Target, a DUF5666 domain-containing protein from Verrucomicrobiota: MNLIYGEIVEVEVEDGMRFGNVTVSGAMKKVSLDLVQDVKKGDKVLLCDGVAIAKSNDSQITNFGNHVLGDSR

Starting binder, a nanobody numbered sequentially along its chain: EVQLVESGGGLVQPGGSLRLSCAASGRTDGTFFKGWYRQAPGKGRELVAGIVPEGGMTGYADSVKGRFTISRDNAKNTLYLQMNSLRPEDTAVYYCAFAIRRYEGGRLRPFPYWGQGTLVTVSS

Co-folded model of the target and the binder:
Amino acid sequence: MNLIYGEIVEVEVEDGMRFGNVTVSGAMKKVSLDLVQDVKKGDKVLLCDGVAIAKSNDSQITNFGNHVLGDSR
Amino acid sequence: EVQLVESGGGLVQPGGSLRLSCAASGRTDGTFFKGWYRQAPGKGRELVAGIVPEGGMTGYADSVKGRFTISRDNAKNTLYLQMNSLRPEDTAVYYCAFAIRRYEGGRLRPFPYWGQGTLVTVSS
Repeated sequence: MNLIYGEIVEVEVEDGMRFGNVTVSGAMKKVSLDLVQDVKKGDKVLLCDGVAIAKSNDSQITNFGNHVLGDSR
Repeated sequence: EVQLVESGGGLVQPGGSLRLSCAASGRTDGTFFKGWYRQAPGKGRELVAGIVPEGGMTGYADSVKGRFTISRDNAKNTLYLQMNSLRPEDTAVYYCAFAIRRYEGGRLRPFPYWGQGTLVTVSS
């Protein structure tokens, strides 16, 4: 499972839940937006397994490792 | 029902340390993301640190990298945030969040679960 960035193309509401249509390397994916606030078309989001976990504008999240690494920078 | 309870917040001087805990109870099978978020007065909520349970990958906001460490104790179903070298700009309410897949309406869907928050104040 990879953490990847995608760009919001469209925000939809389905059954009262917020979803984004997101482009990742030219492919469209539907992802949950429940963990992020105030996203809109053009925003970049960090994705984990179909869920946006951060907005690029709110914080810069650096490389996830396979272990708890405090010094890799 | 899933409940997340944060603890460990308080008042601390700049340069100090705190350890936050997030005790989870209820059915947490299916959790695929755990994170600490914070919300400072007048600002939006931001991801501070995250861990992916499968494989144990971790990630940090640039503003806390090298100072904060996320960890977990699976036996206690508890998520931790060790915060060192605290600065006044770290002042915020800190929330833990689990993303869990559950069946709802015949579909397997991701749901967020949030704690109630614990206040961290860094002030001289």

The site combines target strand residues such as C48, V51 and I53 with loop residues such as L35 and D49. The binder reaches it with all three CDR loops and part of its framework. Nothing here was made or assayed, so structures and binding effects alike are predictions. Each round alters the reference, meaning the best binder so far, and substitutions always refer to the binder.

Round 1. F32 in CDR1 rests against target C48, D49 and V51, while R109 in CDR3 grazes target M17. Are F32->L and R109->L together expected to enhance or reduce affinity?

Prediction: Neither, and the reference stays. L32 retains only target V51, and L109 finds no lasting partner. The aromatic ring at 32 appears dispensable.

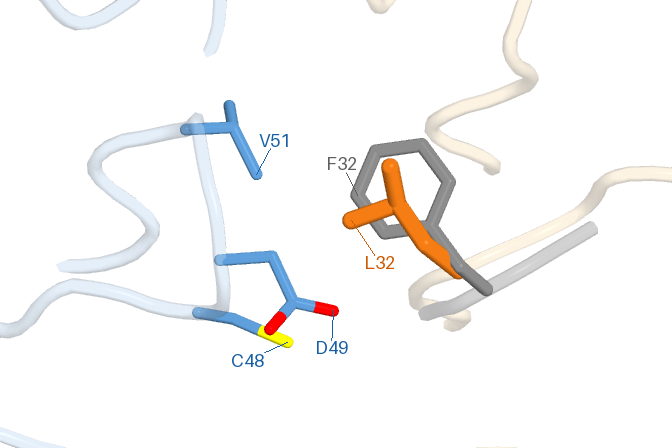
F32->L beside target C48, D49 and V51, with the old side chain gray, the new one orange and target residues blue. Here and below, any dashes link polar atoms that lie close in one sampled model; the text goes by what most predictions agree on, which may be fewer bonds.

Round 2. R101 in CDR3 lies against target D49 and forms a salt bridge with it. True or false: with R101->K, predicted binding falls below that of the reference.

Prediction: False; it binds about as well, and the reference is unchanged. Lysine keeps both the packing and the bridge, so either positive side chain seems to serve.

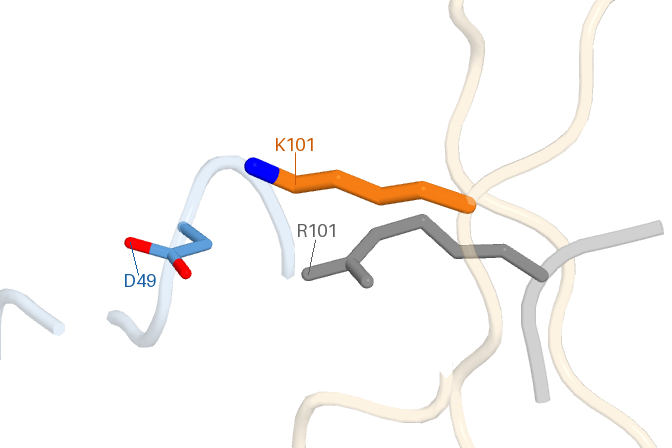
R101->K beside target D49.

Round 3. F32 touches target C48, D49 and V51, V52 in CDR2 touches target M1, and R107 in CDR3 has no regular partner. If the binder carried F32->I, V52->I and R107->K, would its modelled binding get stronger?

Prediction: No, it would stay about the same, so none is kept. I32 meets target M1 and D49, I52 shifts to target L3, and K107 remains free. Hydrophobic side chains seem to trade contacts without a net gain.

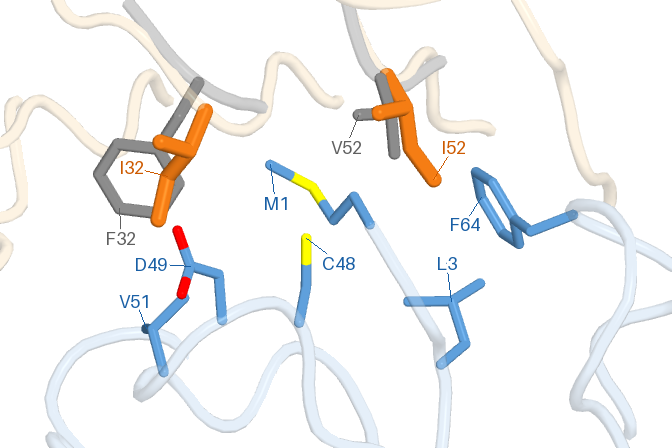
F32->I and V52->I among target M1, L3, C48, D49 and V51.

Round 4. F32 still covers target C48, D49 and V51, and G59 in CDR2 skims target I61 through F64. Relative to the reference, would F32->I with G59->A be expected to raise or lower binding?

Prediction: Raise it, most likely, and this becomes the reference. I32 packs against target D49, while A59 lightly touches target L3, T62 and F64. Binder F33 gains target L35 and binder V52 gains target L3 and C48, though binder L47 loses target I61. The pair may let neighboring side chains settle more closely, but neither substitution is tried alone.

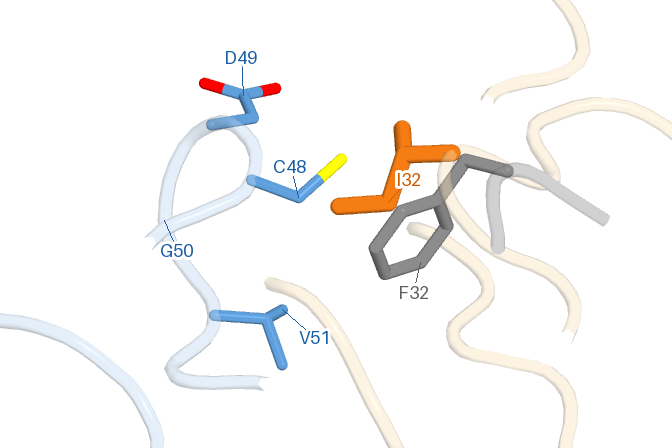
F32->I beside target C48, D49, G50 and V51.

Round 5. G55 in CDR2 has no stable contact, and P110 in CDR3 sits against target V51. What do G55->E and P110->D do to the predicted interaction?

Prediction: They loosen it and are dropped. E55 brushes target N2, and D110 still meets target V51. A carboxylate beside that valine and near acidic target D49 may be unfavorable, although E55 could share the blame.

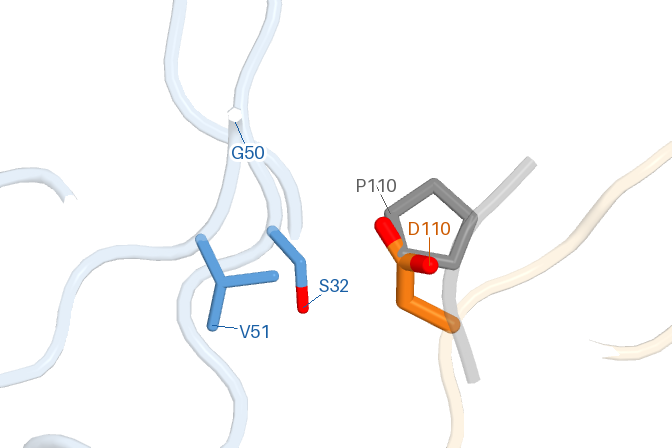
P110->D beside target S32, G50 and V51.

Round 6. A59 lightly touches target L3, T62 and F64, and R101 pairs with target D49. Are A59->G and R101->K expected to enhance or reduce affinity?

Prediction: They are expected to reduce it, so the reference stands. K101 keeps the salt bridge and G59 skims target N63 and F64, while binder F33 gains target F64 and binder L47 regains target I61. Since R101->K alone was neutral earlier, suspicion falls on the lost methyl group, which may steady the backbone at 59.

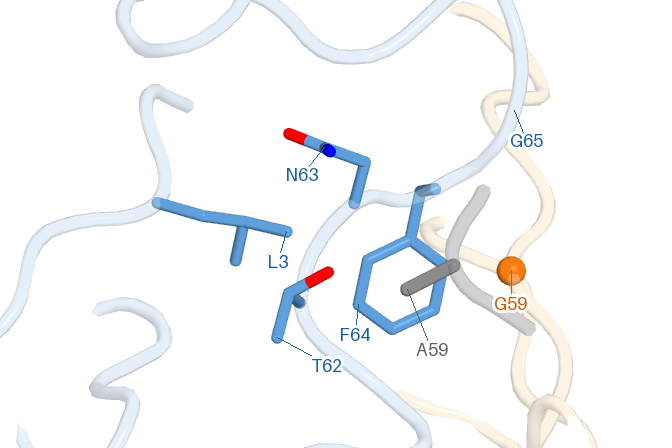
A59->G near target L3, T62, N63 and F64.

Round 7. I32 contacts target D49, V52 contacts target M1, L3 and C48, and T58 in CDR2 grazes target N63 through G65. True or false: with I32->W, V52->I and T58->S, predicted binding falls below that of the reference.

Prediction: True, by a wide margin, and the set is discarded. The complex cannot be placed reliably, leaving no new contacts to read. Tryptophan may be too bulky at 32, but the other substitutions cannot be cleared.

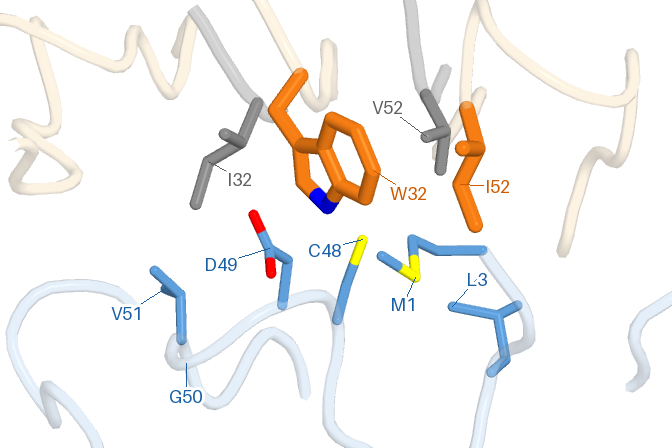
I32->W and V52->I with target M1, L3, C48 and D49.

Round 8. E104 in CDR3 makes no lasting contact with the target. If the binder carried E104->D, would its modelled binding get stronger?

Prediction: No, it would stay about the same, and E104 remains. D104 is equally out of contact, so shortening the side chain while keeping its charge probably matters little.

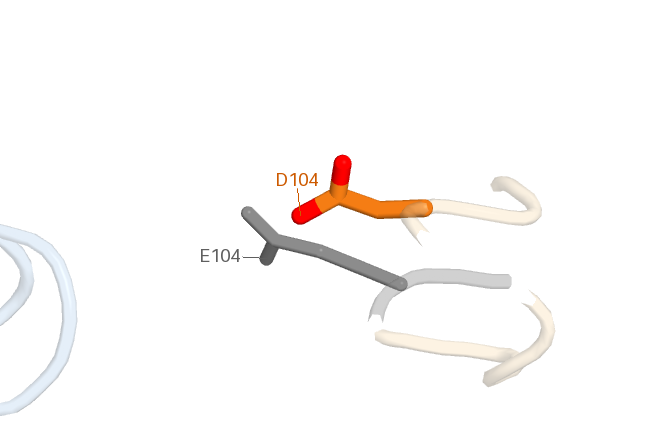
E104->D, with no target residue near enough to draw.

Round 9. I32 lies against target D49, its CDR1 neighbor F33 covers target L35, C48 and I53, and G55 is free. Relative to the reference, would I32->G, F33->V and G55->S be expected to raise or lower binding?

Prediction: Lower it, most likely, so they are set aside. G32 only skims target C48 and D49, V33 keeps target C48 and I53 but loses L35, and S55 brushes target M1. Shrinking two adjacent side chains plausibly leaves this patch underfilled.

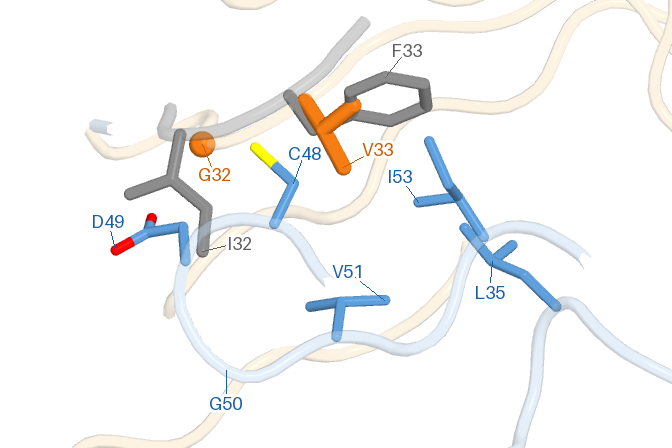
I32->G and F33->V beside target L35, C48, D49 and I53.

Round 10. F33 spans target L35, C48 and I53. What does F33->L alone do to the predicted interaction?

Prediction: It loosens the interaction, and F33 stays. L33 reaches only target I53. Binder I32 picks up target M1, while binder F111 loses target M17. Leucine is hydrophobic too, so the broad ring of phenylalanine is probably what suits this surface.

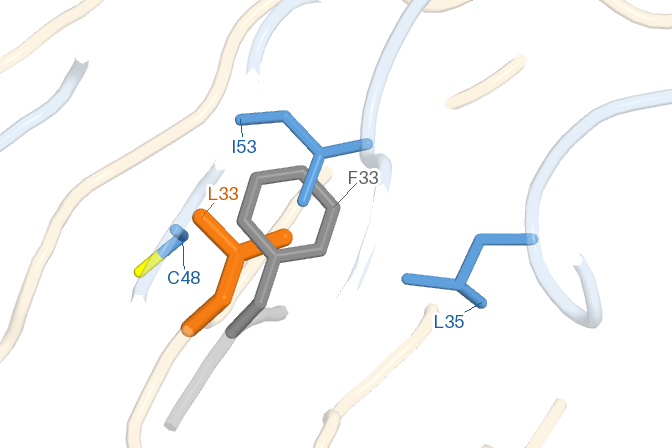
F33->L beside target L35, C48 and I53.

Round 11. V52 touches target M1, L3 and C48, and P110 touches target V51. Are V52->I and P110->I expected to enhance or reduce affinity?

Prediction: Neither, so the reference holds. I52 keeps target L3 and C48, I110 moves to target G50, and binder L47 recovers target I61. Both positions appear to tolerate isoleucine, which makes V52->I a less likely culprit in round 7.

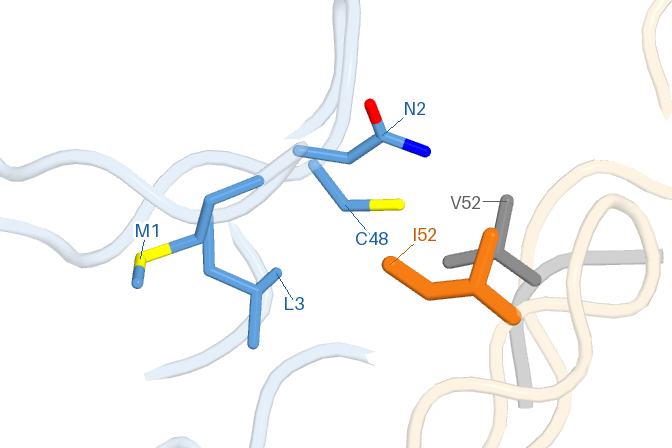
V52->I near target M1, N2, L3 and C48.

Round 12. In the current reference, R109 leans on target F19 and P110 on target V51. True or false: with R109->G and P110->S, predicted binding falls below that of the reference.

Prediction: True, it binds less well, and both are dropped. G109 has no steady partner, and S110 merely grazes target S32 and V51. Thinner packing or a floppier CDR3 could explain this, since glycine and serine allow more backbone motion than the residues they replace.

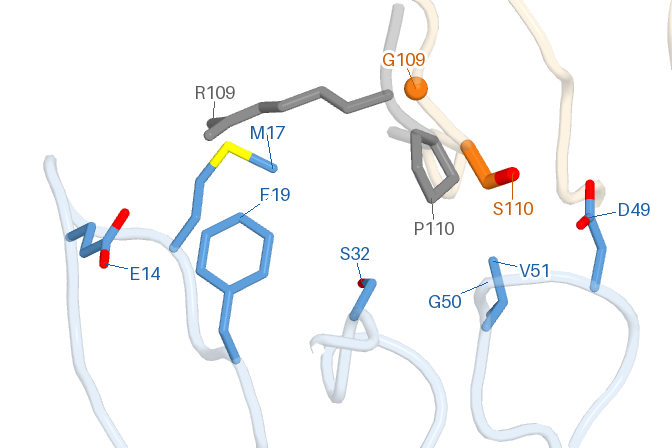
R109->G and P110->S near target M17, F19, S32 and V51.

Round 13. T58 skims target N63 through G65, and P110 rests on target V51. If the binder carried T58->A and P110->I, would its modelled binding get stronger?

Prediction: No, it would stay about the same, and neither is kept. A58 forms a backbone-to-backbone hydrogen bond with target F64, and I110 meets target S32 and G50. Binder L47 gains target I61 as binder M57 loses target L3, so gains and losses may cancel.

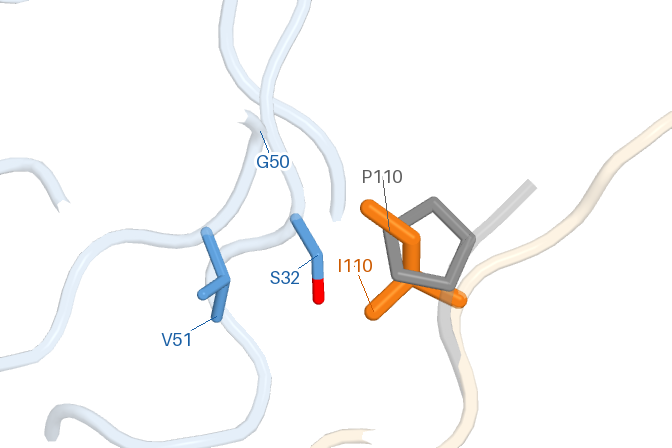
P110->I beside target S32, G50 and V51.

Round 14. A97, at the base of CDR3, just reaches target L35, and R101 bridges to target D49. Relative to the reference, would A97->I and R101->K be expected to raise or lower binding?

Prediction: Neither; binding would likely be unchanged, and the reference stays. I97 packs against target L35 and K101 keeps the bridge, but binder F33 loses target L35 and binder F111 loses target M17. Isoleucine may simply take over a contact the binder already had.

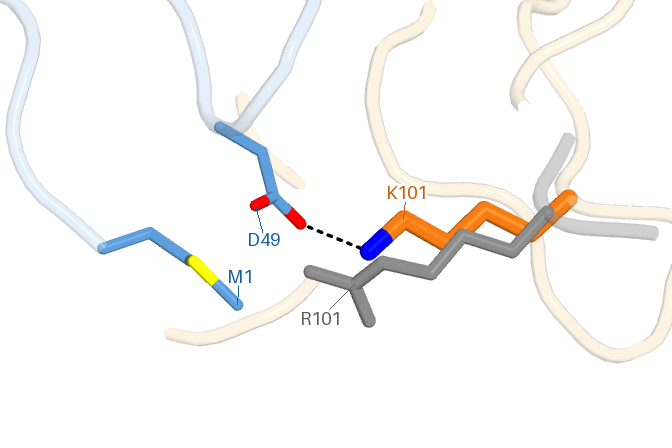
R101->K with target M1 and D49.

Round 15. F33 covers target L35, C48 and I53, while in CDR2, E54 brushes target M1 and G56 has no regular partner. What do F33->E, E54->R and G56->F do to the predicted interaction?

Prediction: They loosen it severely and are discarded. No trustworthy arrangement of the complex emerges. Putting a charge on the hydrophobic patch under F33 is a plausible cause, though the charge reversal at 54 and the bulk at 56 may contribute.

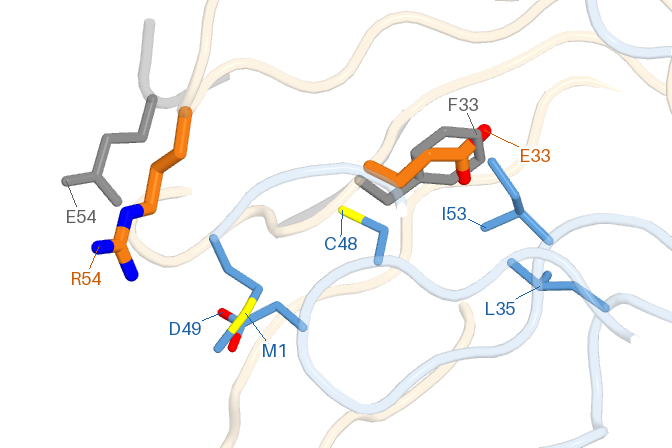
F33->E and E54->R with target M1, L35, C48 and I53.

Round 16. Neither G55 nor R107 holds a steady contact with the target. Are G55->V and R107->K expected to enhance or reduce affinity?

Prediction: Neither, and the reference is unchanged. V55 grazes target N66, and K107 stays free. Position 55 evidently need not be glycine, which points toward the accompanying substitutions in rounds 5 and 9.

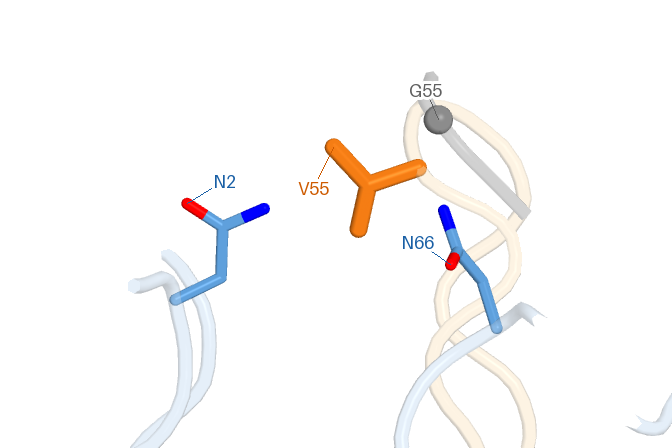
G55->V near target N2 and N66.

Round 17. P110 packs against target V51. True or false: with P110->Y, predicted binding falls below that of the reference.

Prediction: False; it binds better now and becomes the reference. Y110 lies across target D49, G50 and V51, hydrogen bonding to D49 and to the backbone of G50. Binder I32 gains target C48, although binder F33 loses target L35 and binder F111 loses target M17. Tyrosine probably suits this turn by combining a broad ring with hydrogen bonding, which the side chains of proline and isoleucine cannot offer.

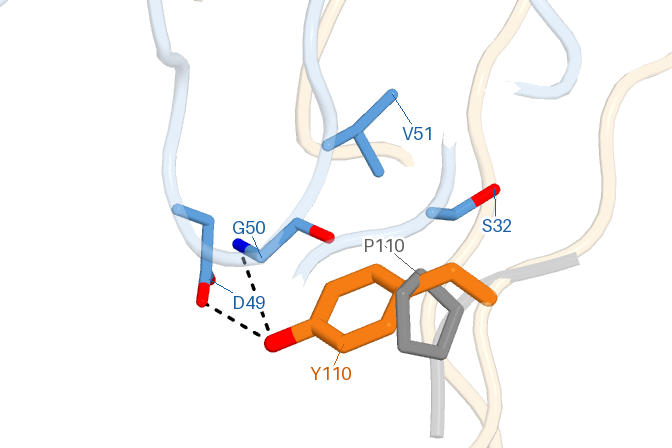
P110->Y beside target S32, D49, G50 and V51.

Round 18. V52 touches target M1, L3 and C48, its CDR2 neighbor P53 has no lasting contact, and R109 now only grazes target M17. If the binder carried V52->M, P53->V and R109->K, would its modelled binding get stronger?

Prediction: Yes, it would get stronger, and all three are kept. M52 packs against target L46 and C48, while V53 and K109 have no steady partners. Binder F33 regains target L35, and binder M57 gains target M1. The longer, flexible methionine may reach further into the hydrophobic surface, but removing the proline could also reshape CDR2, so the credit stays with the group.

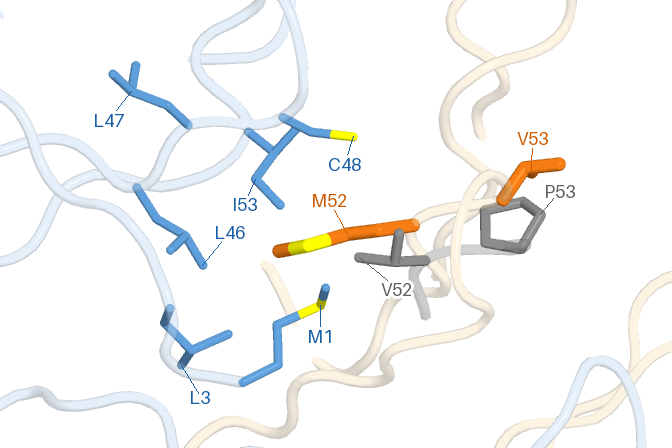
V52->M and P53->V near target M1, L3, L46, C48 and I53.

The best design overall carries F32->I, V52->M, P53->V, G59->A, R109->K and P110->Y. It has a confidently modelled interface and is predicted to bind far better than the starting binder.

Final binder: EVQLVESGGGLVQPGGSLRLSCAASGRTDGTIFKGWYRQAPGKGRELVAGIMVEGGMTAYADSVKGRFTISRDNAKNTLYLQMNSLRPEDTAVYYCAFAIRRYEGGRLKYFPYWGQGTLVTVSS

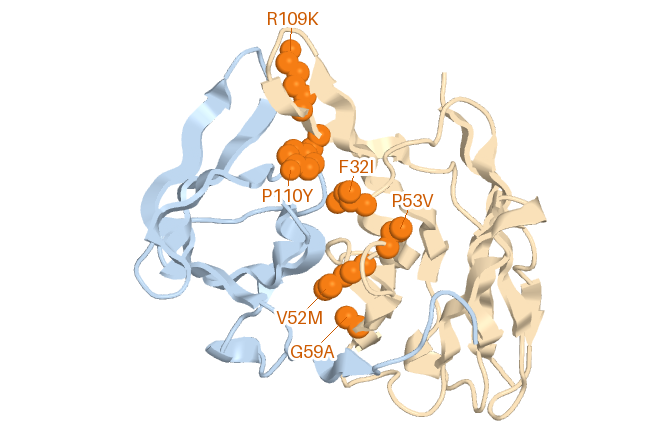
The final complex, with the target pale blue, the binder pale orange and side chains that differ from the start as orange spheres.

For this target, the predictions favor hydrophobic cover over its L35, L46, C48 and I53. On the binder, that means phenylalanine at 33, flanked by a medium-sized nonpolar residue such as isoleucine at 32 and, in the best combination, methionine at 52. At the target's D49 to V51 turn, they favor tyrosine at binder 110 and a retained positive charge, arginine or lysine, at binder 101. Alanine appears preferable to glycine at binder 59.

The modelled interface also rests on positions never varied here. Binder Y37 and R45 hydrogen bond with target I53 and Q37, binder L47 covers target I53, A54 and F64, and binder W114 meets target L35. In the final model, binder T58, Y60 and D62 pair through their backbones with target H67, G65 and N63, a different alignment from the start, and binder R72 forms a salt bridge with target D71.

The predictions argue most directly against shrinking binder F33. With less certainty, because they come in groups, they also disfavor a charge at 33, glycine or tryptophan at 32, and aspartate or serine at 110. Conservative swaps at binder 104 and 107, away from the target, are expected to change little.